A helical minibinder against an actinomycete ester cyclase

The starting design is a 66-residue minibinder that lays its first two helices across a β-sheet of its target, an ester cyclase from Actinomycetes. All structures and mutation effects described here come from computational prediction rather than measurement.

Target sequence: MDTEANKRTVRRVFEEAFTQGDLDVVDACLAPEAVDRHPFADDEPDFRAHLKGNIRMLRAALPDLAASVEDLVAEGDRVAARVHLTGTHTGAPLFGIAPTGSRVAVEQFHIVQCDEGARGVRHWAYVGVDQLAAQVAVTAAI

Starting design: MSEEELEEMLEFFKEVVKEYKKFGNEEILERLKEIMKKVLKEQLKDEDEETVEEAIKRLEEFFKER

In silico complex, binder last:
């Protein structure tokens, strides 16, 4: 177990999969049994598929999607990440809203538990979905 | 940011702090606190100073628990 390797795994997901669209990185960086945890709901049992779907959706709506890792803290098998996610809504509809060229910028906080191979096995986060939706909607007035 | 969204974020942060306390590393906990403050300040940037100060006080309490 290497906390630097765990940090590298988490950074790759944001910088390579989210920002560059390299979805093979999701399969390289997450264990096949990886789950997405929620404080008050059941876990998502196939995090690889779920995450790739979310990345595809976001990149389709925001062709210039960028996820910048601003801070990383690792201890034991845990990595905490502060991520700045940005994009311009010029692509596919998002949250049922047609693109208007709105700029989005949200701050996210993620925590990942890694296995001994430095692959993520559990994830939970505050991702700011309501903020993203509000930013997309801000110029929809007619 | 709605009050519900703020409460959800703070409950999430509380759980993360609890997990990191298990490792017993005060230096790492201090770094975690500073990161969480950055997230709070950004999320609450359009709120008044009193709202931001109260949220930060609540966050700091998570780190003072035994």
């Amino acid at each position: 177990m290497d906390t630097e390797a765990n940090k590298r795994t988490v950074r790759r997901v944001f910088e390579e999969a989210f920002t560059q669209g390299d979805l093979d990185v999701v399969d390289a960086c997450l264990a096949p049994e990886a789950v997405d945890r929620h404080p008050f709901a059941d876990d998502e049992p196939d995090f690889r598929a779920h995450l790739k779907g979310n990345i595809r959706m976001l990149r389709a709506a925001l062709p210039d999607l960028a996820a910048s890792v601003e801070d990383l803290v690792a201890e034991g098998d845990r990595v905490a990440a502060r991520v700045h996610l940005t994009g311009t809504h010029t692509g596919a509809p998002l949250f049922g809203i047609a693109p208007t060229g709105s700029r989005v910028a949200v701050e996210q906080f993620h925590i990942v538990q890694c296995d001994e191979g430095a692959r993520g096995v559990r994830h939970w986060a505050y991702v700011g979905v309501d903020q993203l939706a509000a930013q997309v909607a801000v110029t929809a007035a007619i | 940011m709605s009050e519900e969204e703020l409460e959800e974020m703070l409950e999430f942060f509380k759980e993360v702090v609890k997990e990191y306390k298990k490792f017993g590393n005060e230096e790492i906990l201090e770094r975690l606190k500073e990161i969480m403050k950055k997230v709070l300040k950004e999320q609450l940037k359009d709120e008044d100073e009193e709202t931001v100060e109260e949220a930060i006080k609540r966050l700091e309490e998570f780190f003072k628990e035994r």

On the binder's first helix, Phe12, Phe13 and Val16 cover a hydrophobic patch formed by target Phe109, Ile111 and Trp124 to Tyr126. Further along, binder Glu19, Tyr20, Phe23 and the loop residue Asn25 gather around target Glu75 and Arg78. The second helix runs from target Val73 past Arg82 to Glu107.

E19D/Y20R, on the first helix, is predicted to be affinity-reducing. Binder Asp19 keeps the salt bridge to target Arg78. Tyr20, however, hydrogen-bonds to the target backbone at Val73 and Ala80 and rests against Ile111, whereas Arg20 finds no lasting partner. Losing the ring is the likely cost, though the mutations come as a pair. The starting design stays.

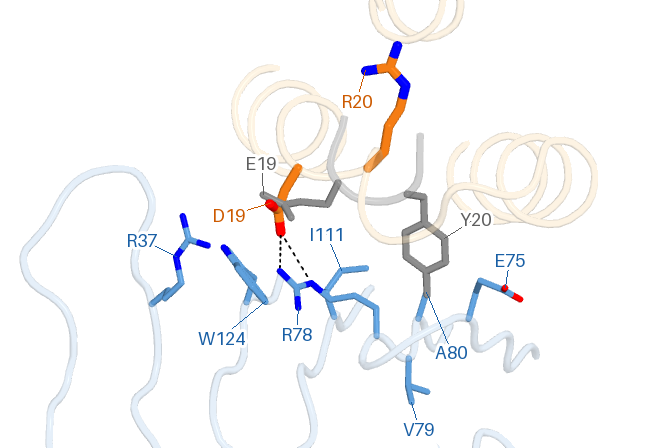
E19D/Y20R near target Glu75, Arg78, Ala80 and Ile111, with old side chains in gray, new ones in orange and target residues in blue. Each close-up shows one of several predicted models, with close polar atoms joined by dashes; the description keeps to bonds found in a majority of the models.

One would expect the I28A variant to bind more tightly than the starting design. Ile28, early in the binder's second helix, touches target Val73 and Glu75, while alanine reaches only Glu75. The contacts do not explain the gain. I28A is carried forward.

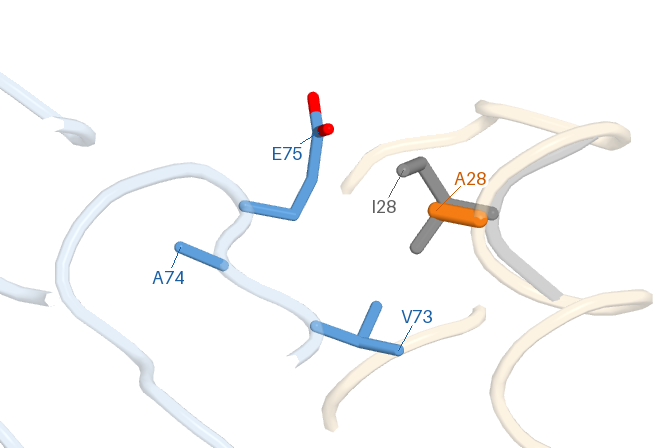
I28A beside target Val73, Ala74 and Glu75.

Predicted affinity after V39S stands above that of the best design so far. On the binder's second helix, Val39 lies against target Arg82 and Phe109. Serine stays beside Arg82 and adds a hydrogen bond to target Glu107, suggesting that a small hydroxyl suits this charged spot better than a branched hydrocarbon. Binder Glu15 also gains a salt bridge to target Arg37. V39S is kept.

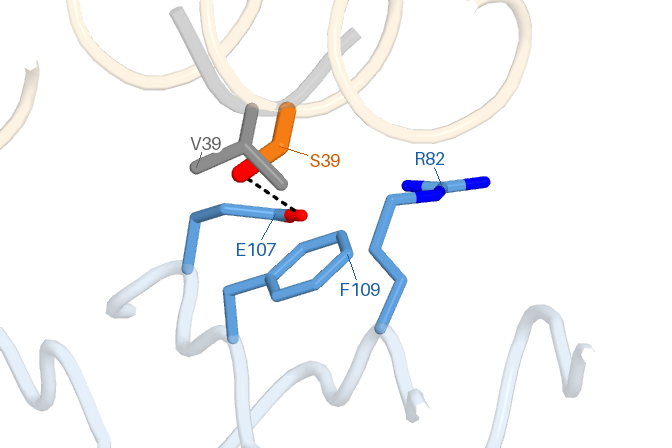
V39S with target Arg82, Glu107 and Phe109.

Against the target, F12L/F13Y is predicted to perform far worse than the best design so far. Binder Phe12 spans the hydrophobic patch, but Leu12 here meets only target Trp124, and the ring at binder position 13 moves from target Phe109 to Tyr126. Binder Ser39 and Gln43 also lose their hydrogen bonds to target Glu107, so the disturbance appears to spread to the second helix. Neither mutation is kept.

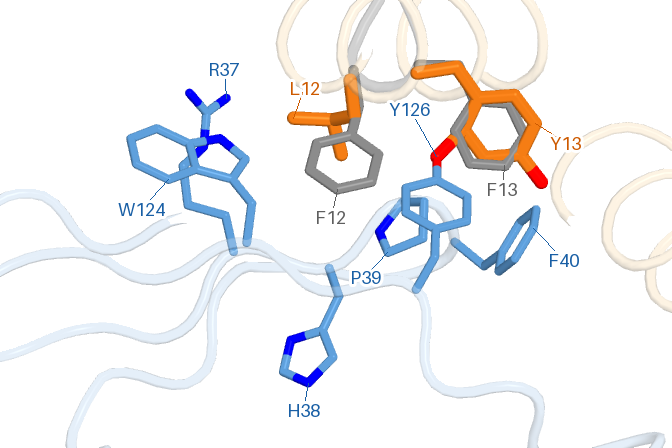
F12L/F13Y near target Phe40, Trp124 and Tyr126, with the old binder laid onto the new pose.

N25H/S39N leaves the design a much weaker binder in the prediction, and is dropped. It replaces the binder side chains that hydrogen-bond to target Glu75 (Asn25) and Glu107 (Ser39). Larger polar groups may not fit the same geometry, but the variant cannot be placed reliably on the target, so its contacts and each mutation's share are unknown.

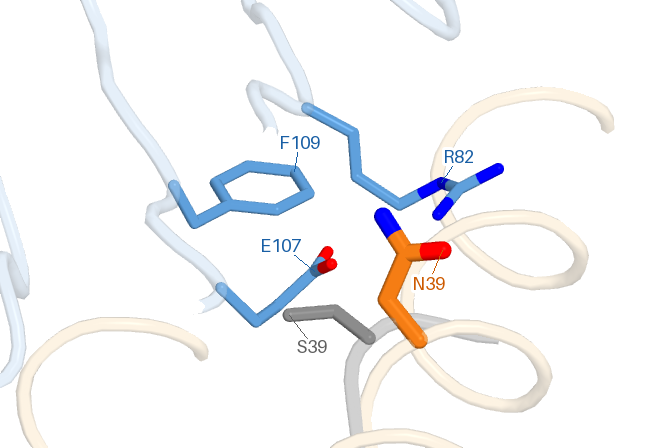
S39N near target Arg82, Glu107 and Phe109, with the variant laid onto the earlier design's pose.

K18Q is computed to be affinity-neutral and is not adopted. Neither lysine nor glutamine at this first-helix position makes sustained contact with the target, which probably explains why the charge is dispensable.

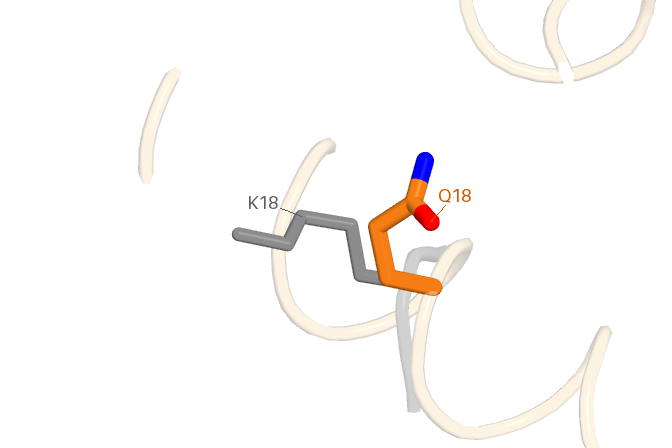
K18Q, with no target residue close enough to draw.

The E19D variant would be expected to bind about as tightly as the best design so far. The shorter acid still pairs with target Arg78, although binder Glu15 loses its bridge to target Arg37. This points to Y20R as the likelier cause of the loss with E19D/Y20R. The binder keeps Glu19.

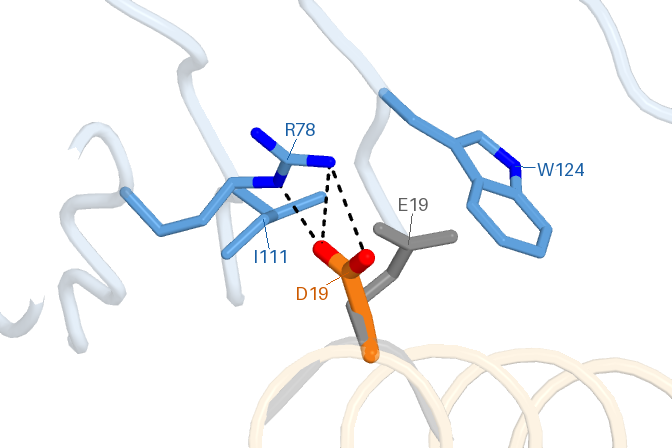
E19D beside target Arg78, Ile111 and Trp124.

After E5Q/Q43M, modelled affinity stands above that of the best design so far. Early in the binder's first helix, Glu5 holds a negative charge near target Asp130, and glutamine replaces that likely repulsion with a hydrogen bond. On the second helix, binder Gln43 hydrogen-bonds to target Gln131 and the backbone of Glu107. Methionine gives up those bonds but lies along target Glu107, Gln108, Phe109 and Tyr126. Charge relief, wider packing or both could account for the gain, and both mutations are carried forward.

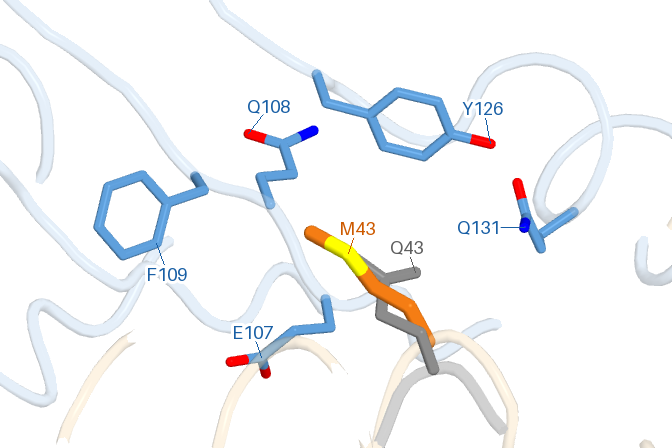
Q43M among target Glu107, Gln108, Phe109, Tyr126 and Gln131.

On this new background, E19D is predicted to perform on par with the best design so far. Aspartate again holds the salt bridge to target Arg78, so either length of acid seems to serve. The mutation is not taken up.

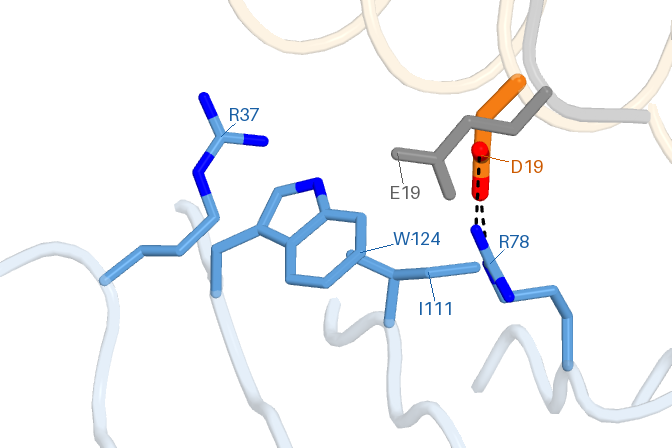
E19D with target Arg37, Arg78, Ile111 and Trp124.

Y20W leaves the design an about equally good binder, as modelled. Tryptophan lacks the tyrosine's hydrogen bonds to the target backbone at Val73 and Ala80, but covers the same surface and extends to target Ala74 and Val79. The broader ring plausibly makes up for the lost bonds. The binder retains Tyr20.

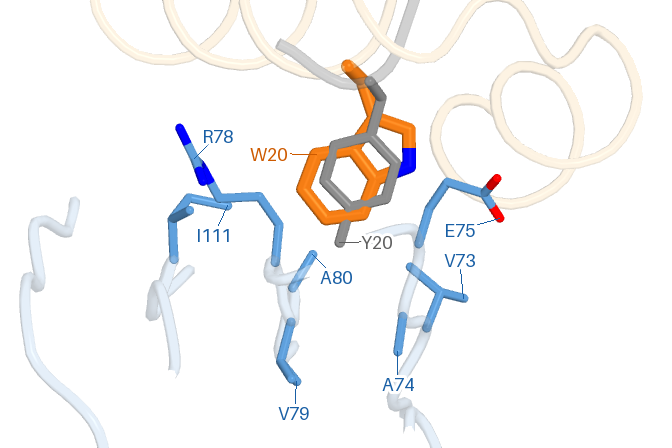
Y20W against target Val73 to Glu75, Arg78 to Ala80, and Ile111.

The prediction for E8D is affinity-neutral. This first-helix residue leans on target Phe40 as either glutamate or aspartate, so the contact apparently does not need the longer side chain. Binder Glu8 stays.

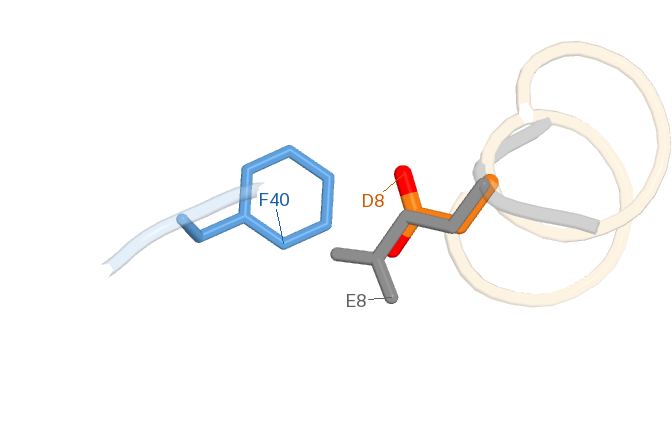
E8D next to target Phe40.

One would expect L32M to bind more weakly than the best design so far. Leu32, on the binder's second helix, only grazes target Val73, Ala80 and Phe109, while methionine settles onto Ala80 and Phe109. Meanwhile binder Phe12 loses target Ile111, and binder Tyr20 loses its packing and hydrogen bond with target Val73. The longer side chain may be displacing more useful neighbours, and it is discarded.

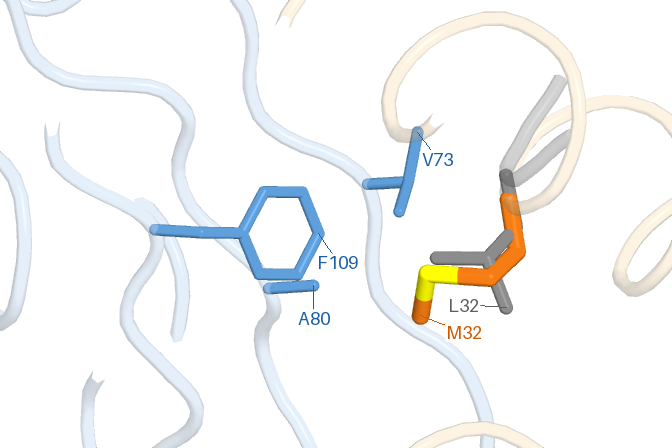
L32M with target Val73, Ala80 and Phe109.

Computed affinity after T51V is level with that of the best design so far. The position lies on the binder's third helix, where neither threonine nor valine engages the target. The mutation is left out.

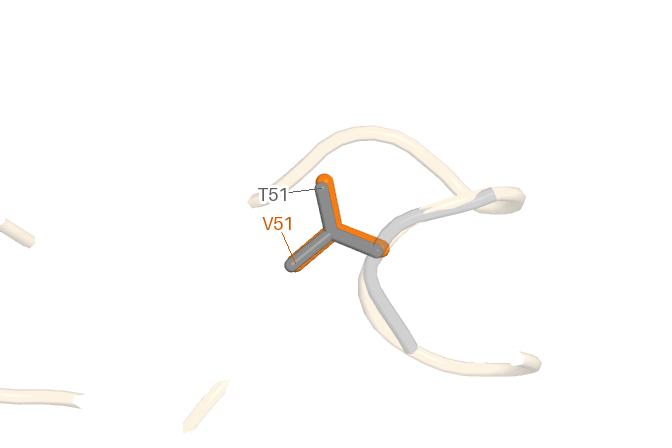
T51V, with no target residue near enough to show.

F23G is predicted to perform worse against the target than the best design so far. Late in the binder's first helix, Phe23 covers target Glu75, Gly76 and Arg78, whereas glycine merely brushes Glu75. The lost packing is the probable cause, and glycine may also loosen the helix. Phe23 is retained.

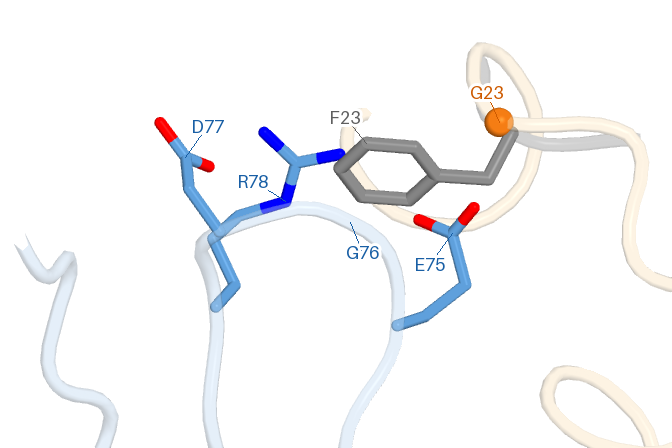
F23G beside target Glu75, Gly76, Asp77 and Arg78.

The reversion A28I is expected to leave the design an equally good binder. Both side chains now touch target Glu75, and isoleucine does not recover its original contact with target Val73. Alanine's earlier advantage may therefore depend on the surrounding sequence. Binder Ala28 stays.

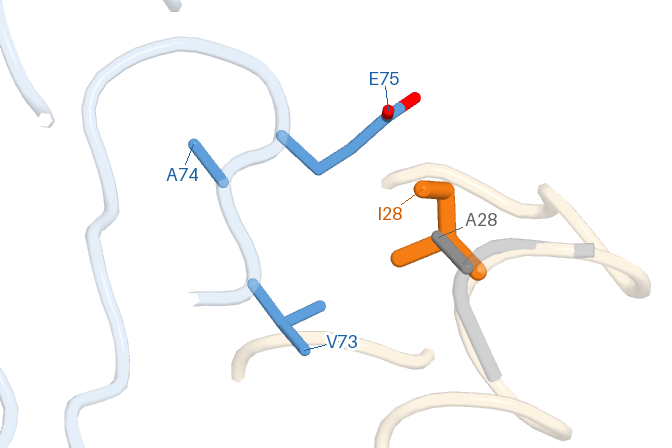
A28I near target Val73, Ala74 and Glu75.

E19A is predicted to be strongly affinity-reducing and is rejected. The salt bridge to target Arg78 disappears and the binder sits differently, with its Ala19 only skimming target Val73, Ala80 and Ile111. Since aspartate is tolerated here, the negative charge seems to be what helps hold the binder in register.

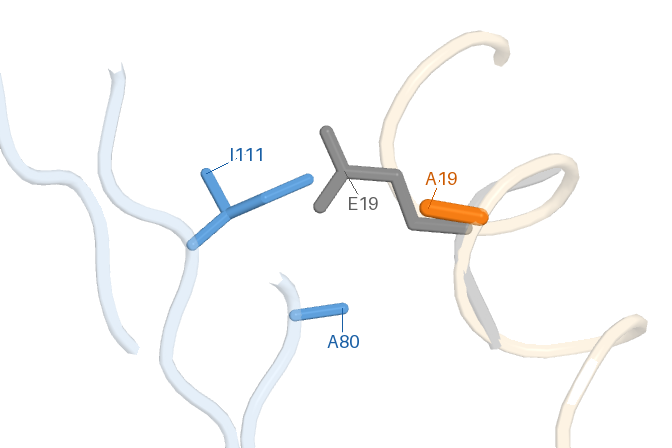
E19A near target Ala80 and Ile111, with the old binder laid onto the new pose.

The M9L/E47N variant would be expected to bind about as tightly as the best design so far. On the binder's first helix, Leu9 takes over methionine's contact with target Tyr126, while loop position 47 has no regular target partner either way. Binder Ser39 loses some packing but keeps its hydrogen bond. Neither mutation is adopted.

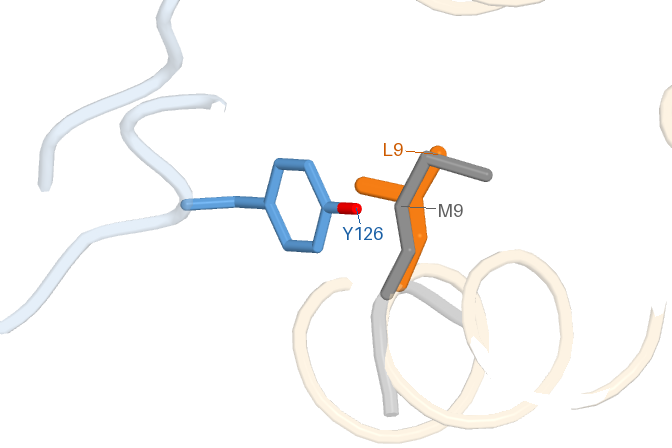
M9L against target Tyr126.

Predicted affinity after V16R/M43S falls far below that of the best design so far. Binder Val16 sits on target Ile111, where a long, charged arginine is probably hard to accommodate. Serine is also likely too short to replace binder Met43 against target Phe109 and Tyr126. No dependable placement emerges to check either idea, and the pair is dropped.

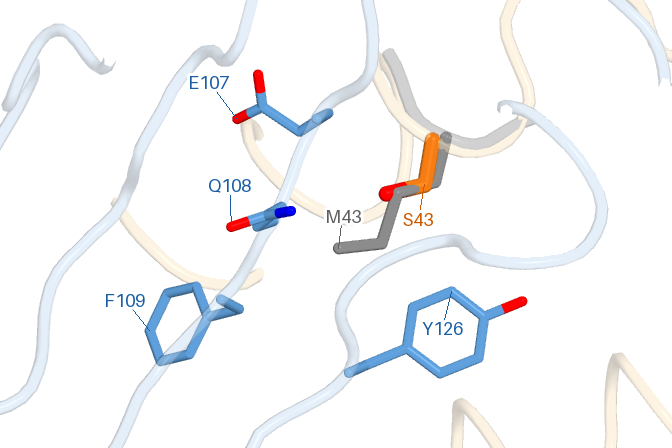
M43S near target Glu107, Gln108, Phe109 and Tyr126, with the variant laid onto the earlier design's pose.

F12L alone is modelled as performing on par with the best design so far. Leucine gives up target Phe109 and Ile111 but holds Trp124, Ala125 and Tyr126. The large loss with F12L/F13Y may thus stem from F13Y or from the combination, although the background has changed since then. The binder keeps Phe12.

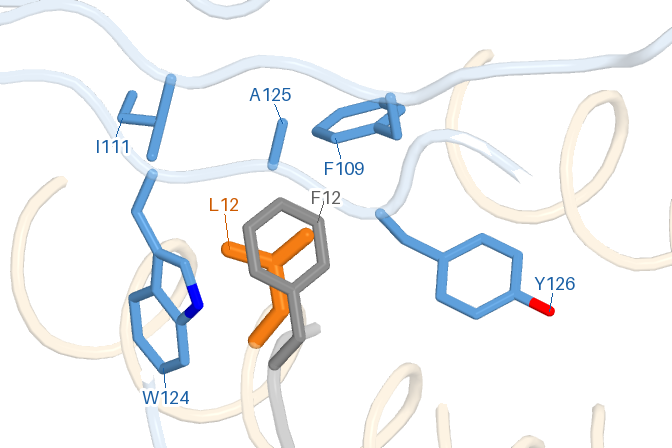
F12L with target Phe109, Ile111, Trp124, Ala125 and Tyr126.

The best design overall carries E5Q/I28A/V39S/Q43M. It is predicted to bind far better than the starting design, and its interface is modelled with confidence.

Final design: MSEEQLEEMLEFFKEVVKEYKKFGNEEALERLKEIMKKSLKEMLKDEDEETVEEAIKRLEEFFKER

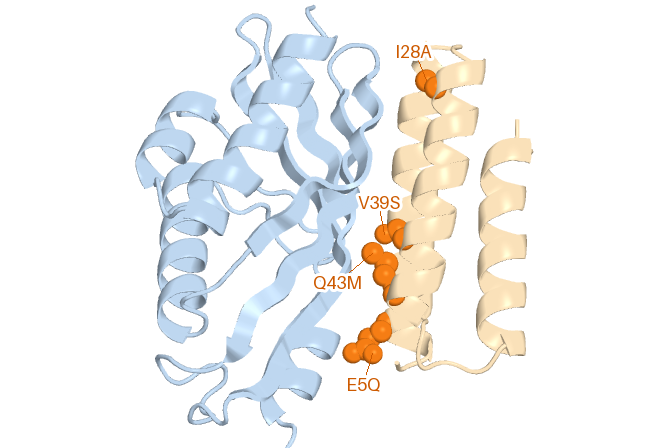
The whole final complex, with the target in pale blue, the binder in pale orange and side chains that differ from the start as orange spheres.

The predictions favor a binder that covers target Phe109, Ile111 and Trp124 to Tyr126 with nonpolar side chains, here at binder positions 9, 12, 13, 16, 36 and 43, with leucine acceptable at 9 or 12. Around target Glu75 and Arg78, they favor an acid at binder position 19, tyrosine or tryptophan at 20, and phenylalanine over glycine at 23. Serine at binder position 39 suits target Glu107, and Asn25 supplies a hydrogen bond to target Glu75. Neutral glutamine at position 5, facing target Asp130, is favored together with binder Met43.

They argue against removing the binder's charge at 19, stripping the ring from 23 or putting methionine at 32. Binder Arg20, Tyr13, His25 with Asn39, and Arg16 with Ser43 also look best avoided, though each appears only in a double mutant.